Target, a GNAT-family N-acetylglutamate synthase from Mesorhizobium (possibly one domain of it): MNILPSGLAIRRAAAEDIDAMLTIGERADRLFAEHGFPQIAALPPTPRSEFHRFVTDNDAWLALWHDVPAGFAVAGQAAGEYWLKEIAVDPARGRRGVGGALLSTVIDHARAGGASRVFLSTFLDVPFNRPFYERRGFTVIEPESASAGLREQFMREVPPGVDPATRTLMVWHS

Starting design, a 64-residue minibinder: MTKEEMVAEILERIKGKEGVTPQFLDFAEGFMLEYLEIKDVEEYLAMSPEEIVAAIAEVMGEHQ

The binder's second helix lies against target L31, F32, H35 and F37, and its third offers acidic side chains to target R95 and R96. The fourth helix reaches target F128 and F132, and the tail extends to the strand containing target I87. All structures and binding effects here are computed, not measured. Each step modifies the parent sequence, the best design up to that point.

E58H+E62D+H63F appears to compromise predicted binding severely, and the parent is kept. Binder E62 had packed against target V89 and F132 and hydrogen-bonded to the G99 backbone, while binder H63 bonded to target D29. Aspartate has less reach and phenylalanine cannot form that bond, but the variant has no reliable pose in which to check either explanation.

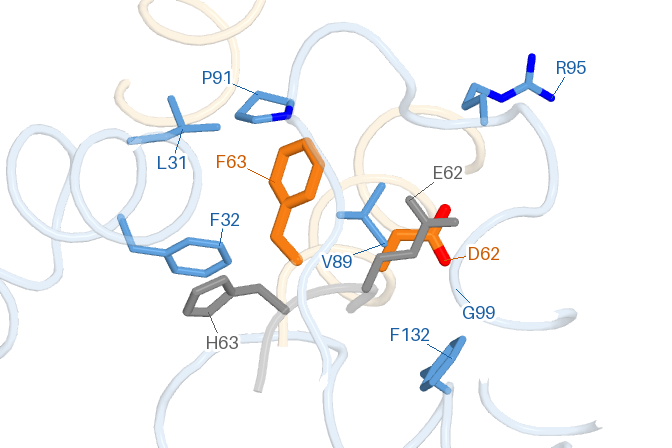
H63F and E62D near target F32, V89 and F132, with old side chains gray, new ones orange and target residues blue. Dashes in these pictures mark polar contacts in a single prediction; the text counts only contacts that most of the models share.

If L36E+V59A were made, binding would probably be weaker, so neither change is retained. Binder E36 gains a salt bridge to target R93 where leucine only grazed the surface, but A59 gives up valine's packing on target G94. Binder E34 and Y35 also lose hydrogen bonds, and these losses may outweigh the new charge pair.

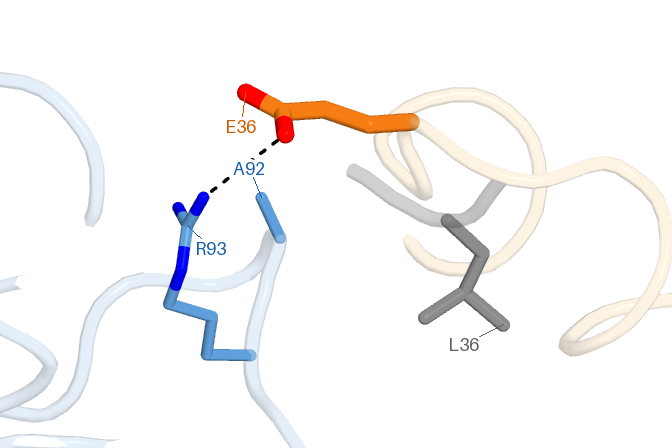
L36E beside target A92 and R93, with the earlier binder overlaid on the new pose.

Following F27H+E58W, predicted binding falls sharply, and the parent stands. Binder F27 had nestled among target L31, F32 and F37, whereas E58 only brushed target G97. The variant cannot be placed with confidence, leaving the role of each change unresolved.

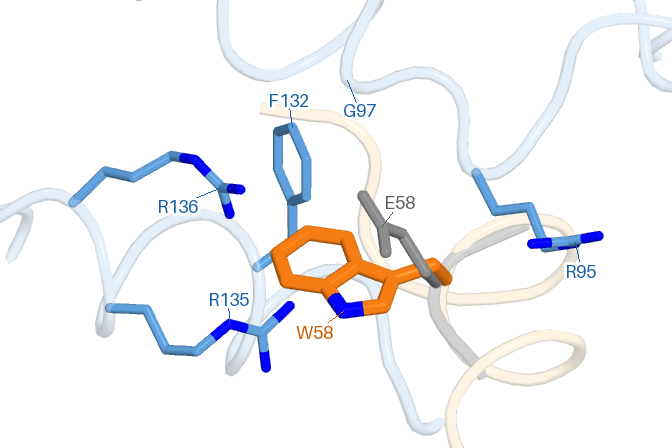
E58W near target F132, R135 and R136, overlaid on the parent's pose.

With F27H alone, the modelled association seems to deteriorate, and the change is dropped. Histidine keeps the same packing partners and adds a hydrogen bond to the target H35 backbone, but binder Q23, Y35 and Q64 lose bonds to the target backbone. A polar ring is plausibly a poorer match for this hydrophobic patch.

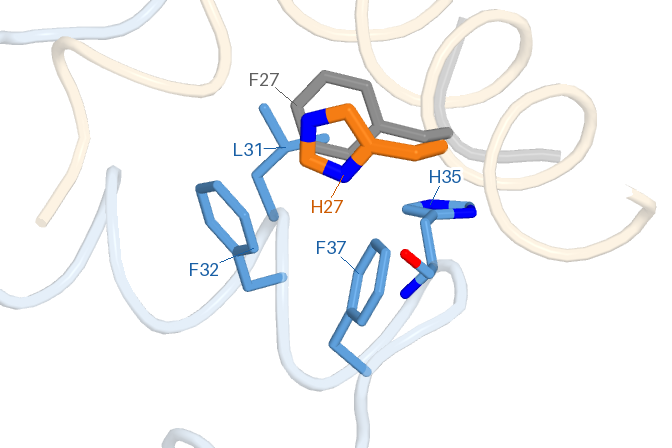
F27H among target L31, F32, H35 and F37.

Q23W+F27Y+Q64M appears to weaken predicted binding greatly and is set aside. Binder W23 leaves target G36 and F37 for V126 and P127, and Y27 also loses target F37. Binder M64 packs along target L84 to I87 without glutamine's bonds to the I87 and S121 backbones. Since binder M60 leaves target F37 too, disruption around that ring may contribute.

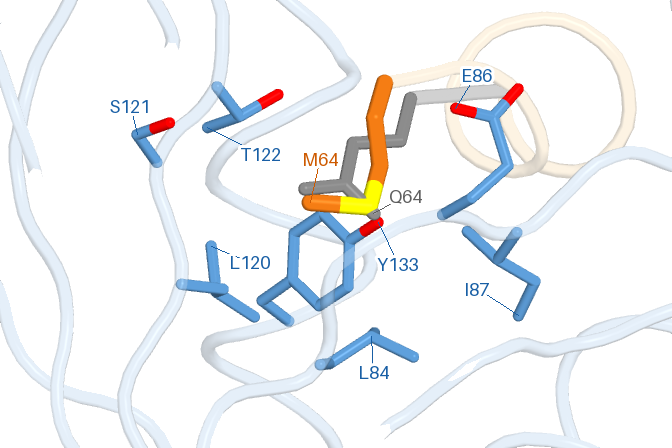
Q64M near target L84, E86, I87 and S121.

If H63N were made, binding would probably be about the same, so the parent remains. Asparagine keeps contact with target F32 and trades bonds to target D29 and N129 for one to the V89 backbone. Binder Q64 shifts from target I87 to Y133, and the exchanges seem to balance.

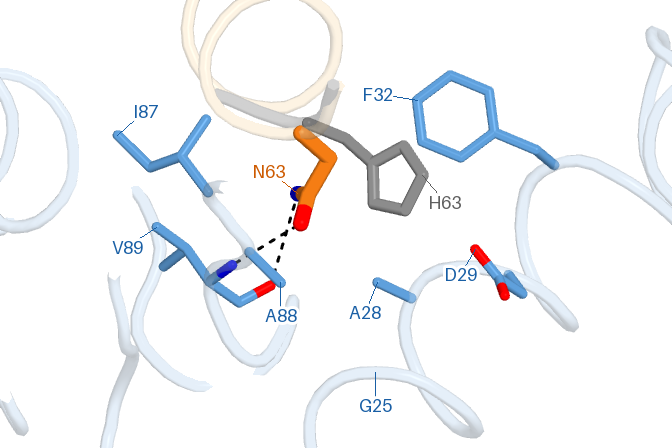
H63N near target D29, F32, A88 and V89.

Following Y35L+E62W, predicted binding is greatly reduced, with no dependable pose, and both changes are discarded. Leucine lacks the hydroxyl with which binder Y35 bonded to the backbone at target R27 and L31. Tryptophan replaces the carboxylate of binder E62 with a bulky ring beside target G99. Either could be responsible.

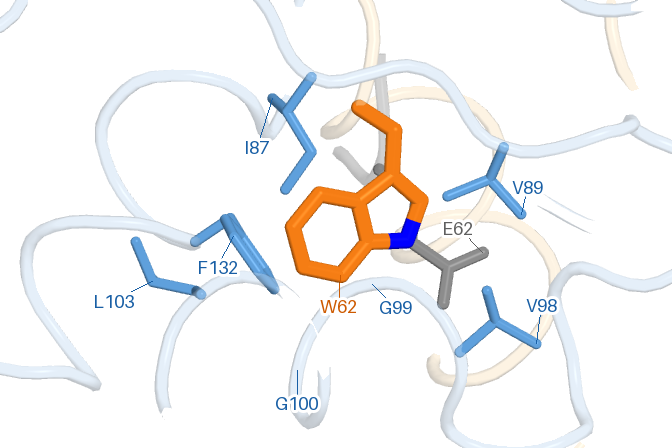
E62W near target V89, G99 and F132.

With F27H+Y35F+M47V, the modelled association seems to deteriorate badly, and the parent is kept. F27H is already unfavorable alone; here binder Y35 also loses its hydroxyl, and M47, which lay against target R95, is shortened. No convincing complex emerges to show what those additions cost.

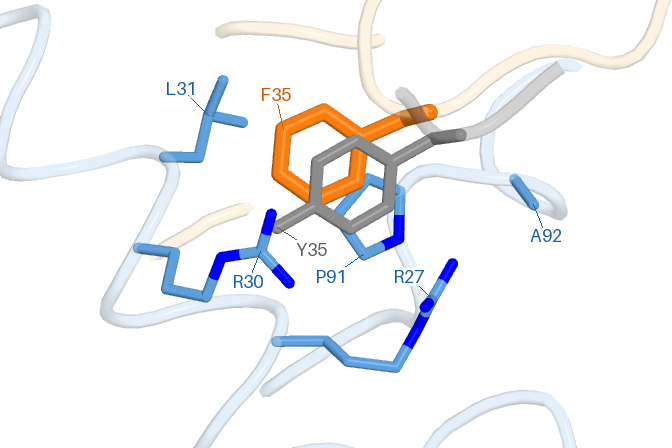
Y35F near target R27, L31 and P91.

Q23F+G61W appears to compromise predicted binding heavily and is not adopted. Binder W61 packs against target I87, G99, L103 and F132 where glycine made little contact, while F23 forfeits glutamine's bond to target G36. Binder F27 loses target F37 and binder M60 loses target F128, suggesting that the added bulk unseats existing contacts.

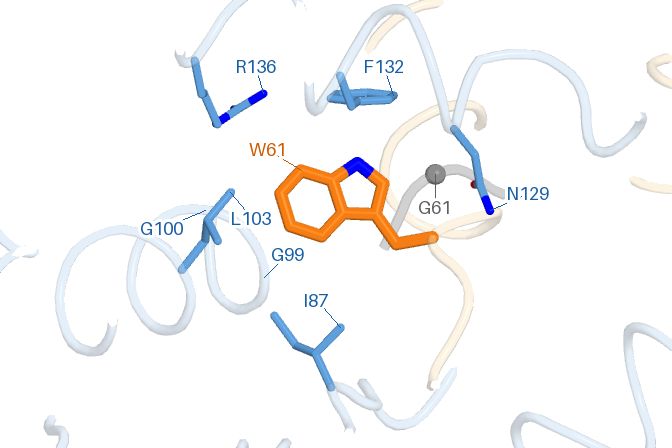
G61W among target I87, G99, L103 and F132.

If G30S+Q64W were made, binding would probably be far weaker, so the parent stays. Binder G30 lay close to target L31 and H35, and Q64 bonded to the backbone of target I87 and S121. Both replacements are larger and might crowd the interface, although the pose is too uncertain to tell.

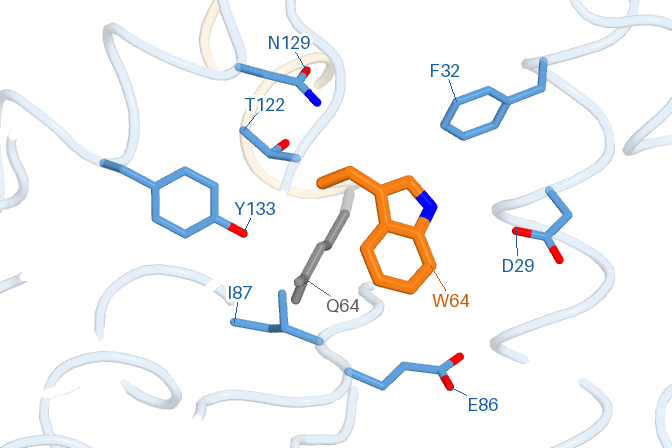
Q64W near target E86, I87 and Y133.

Following E58P+Q64G, predicted binding drops steeply, and the pair is rejected. Proline may distort the binder's fourth helix, and glycine removes the side chain that engaged target E86, I87 and S121. Without a trustworthy pose, both explanations remain tentative.

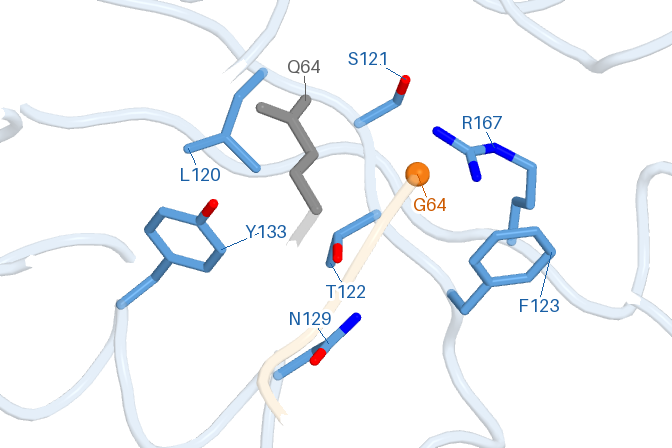
Q64G near target S121, T122 and Y133, overlaid on the parent's pose.

With Q64Y, the modelled association seems to worsen, and glutamine is retained. Tyrosine bonds to target D29 and packs on F123, and its backbone bonds to target T122, but the contacts with target E86, I87 and S121 disappear. The new contacts apparently do not replace the hold on those strands.

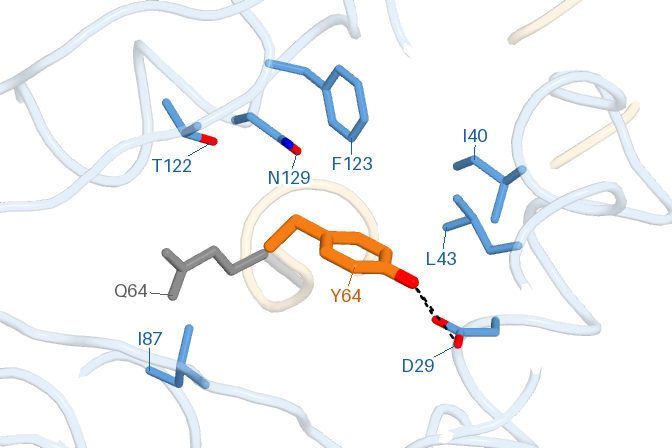
Q64Y near target D29, I87, T122 and F123.

F31R+A57Q appears to boost predicted binding, and the variant becomes the parent sequence. Binder R31 still packs on target L31 and now hydrogen-bonds to the P91 backbone, a combination suited to arginine's long aliphatic stem and polar tip. Binder Q57 packs on target F128, as alanine did. Binder Q23, Y35 and Q64 lose hydrogen bonds, so the contacts explain the gain only partly, and neither change can be credited alone.

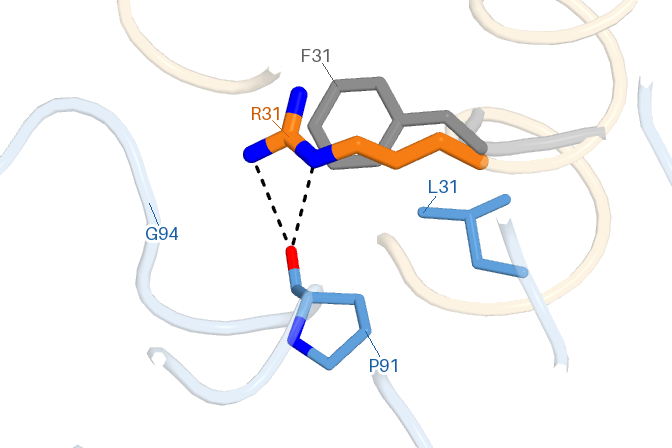
F31R beside target L31, P91 and G94.

If H63N were made in this new parent, binding would probably be improved, and the change is carried forward. Asparagine again exchanges the bond to target D29 for one to the V89 backbone, packing on target F32 and A88. This time binder E43 gains a salt bridge to target R96. The contrast with the earlier neutral result suggests that the benefit depends on the surrounding sequence.

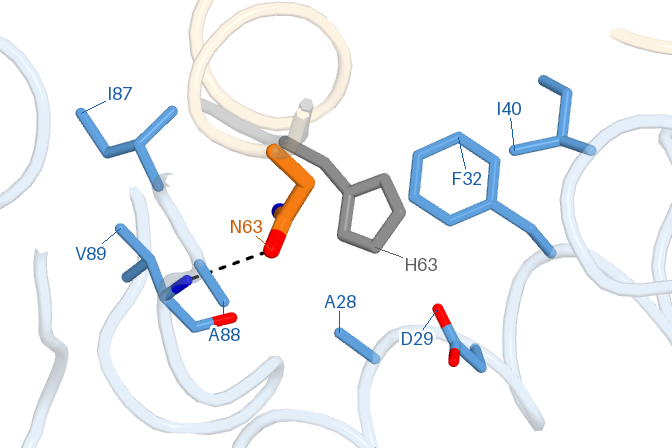
H63N near target D29, F32, A88 and V89.

Following F27H in the updated parent, predicted binding is reduced, and the change is not kept. Packing on target L31, F32 and F37 persists, so the contacts do not explain the loss; histidine's greater polarity is again a possible cause.

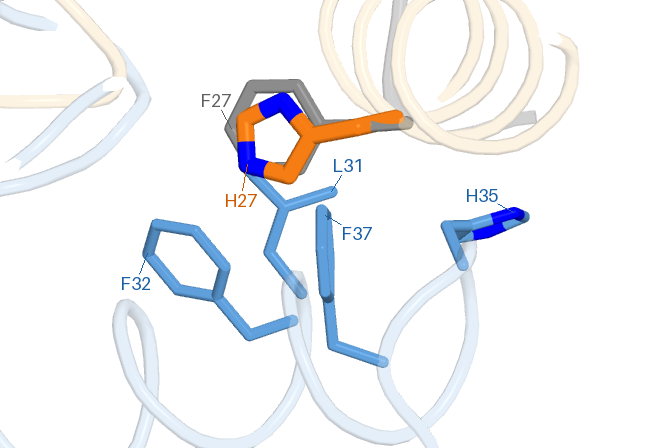
F27H beside target L31, F32 and F37.

With D26F+F27H+A28V, the modelled association seems to improve, and all three changes enter the parent. Binder F26 packs on target H35 without aspartate's hydrogen bonds, H27 keeps its hydrophobic neighbors, and V28 makes no consistent target contact. Binder M60 gains target F32 and the N63 backbone bonds to target N129, while binder R31 loses its bond to target P91 and E43 its bridge to target R96. Because F27H alone is unfavorable, the gain presumably depends on one or both accompanying changes, perhaps through ring packing at binder position 26 or altered helix packing at 28.

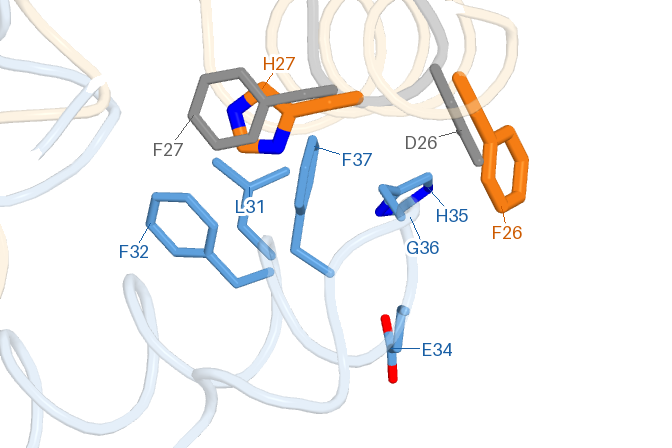
F27H and D26F near target L31, F32, H35 and F37.

E58K+Q64L appears to compromise predicted binding severely, and the parent is unchanged. Binder E58 by now packs on target F132 and forms salt bridges with R135 and R136, which would be expected to repel lysine. Binder Q64 pairs backbones with target I87 and packs on Y133. The variant has no credible pose, and the two effects cannot be separated.

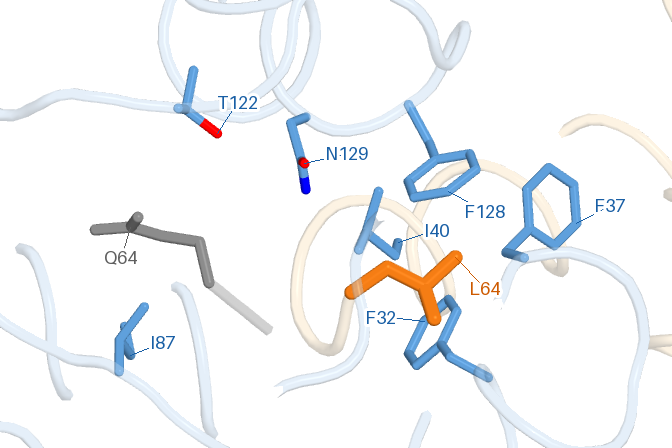
Q64L near target F32, I87 and F128, overlaid on the parent's pose.

The best design carries D26F+F27H+A28V+F31R+A57Q+H63N. It has a confidently modelled interface and is predicted to bind far better than the starting design.

Final sequence: MTKEEMVAEILERIKGKEGVTPQFLFHVEGRMLEYLEIKDVEEYLAMSPEEIVAAIQEVMGENQ

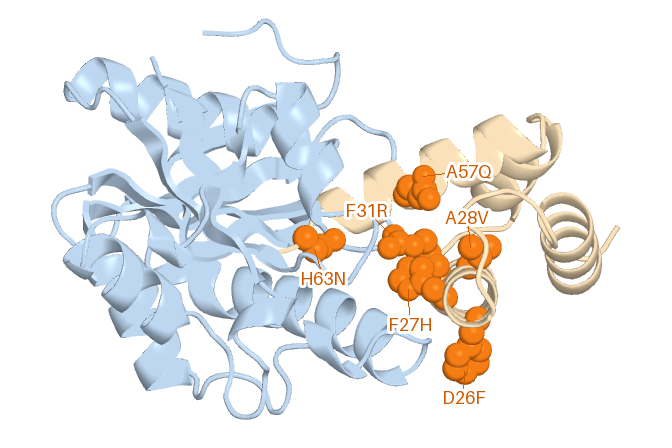
The final complex, with the target pale blue, the binder pale orange and the changed side chains as orange spheres.

The predictions favor a binder that covers target L31, F32, F37 and F128, using a ring at binder position 27 and methionine at 60. Phenylalanine is preferred at 27 in the single changes, and histidine succeeds only alongside F26 and V28. Nearby, binder R31, adopted together with Q57, packs on target L31, and Y35 combines packing with a bond to the target R27 backbone. Acidic side chains suit the target's arginines, with binder D40 facing R96, E43 facing R95, and E58 facing R135 and R136. At the binder's C-terminal end, the predictions favor polar residues that reach the target backbone: E62 at G99, N63 at V89 and Q64 at I87. They disfavor large aromatics at binder positions 23 and 61 to 64, and replacement of Y35 or E58, although most of that evidence comes from combined changes.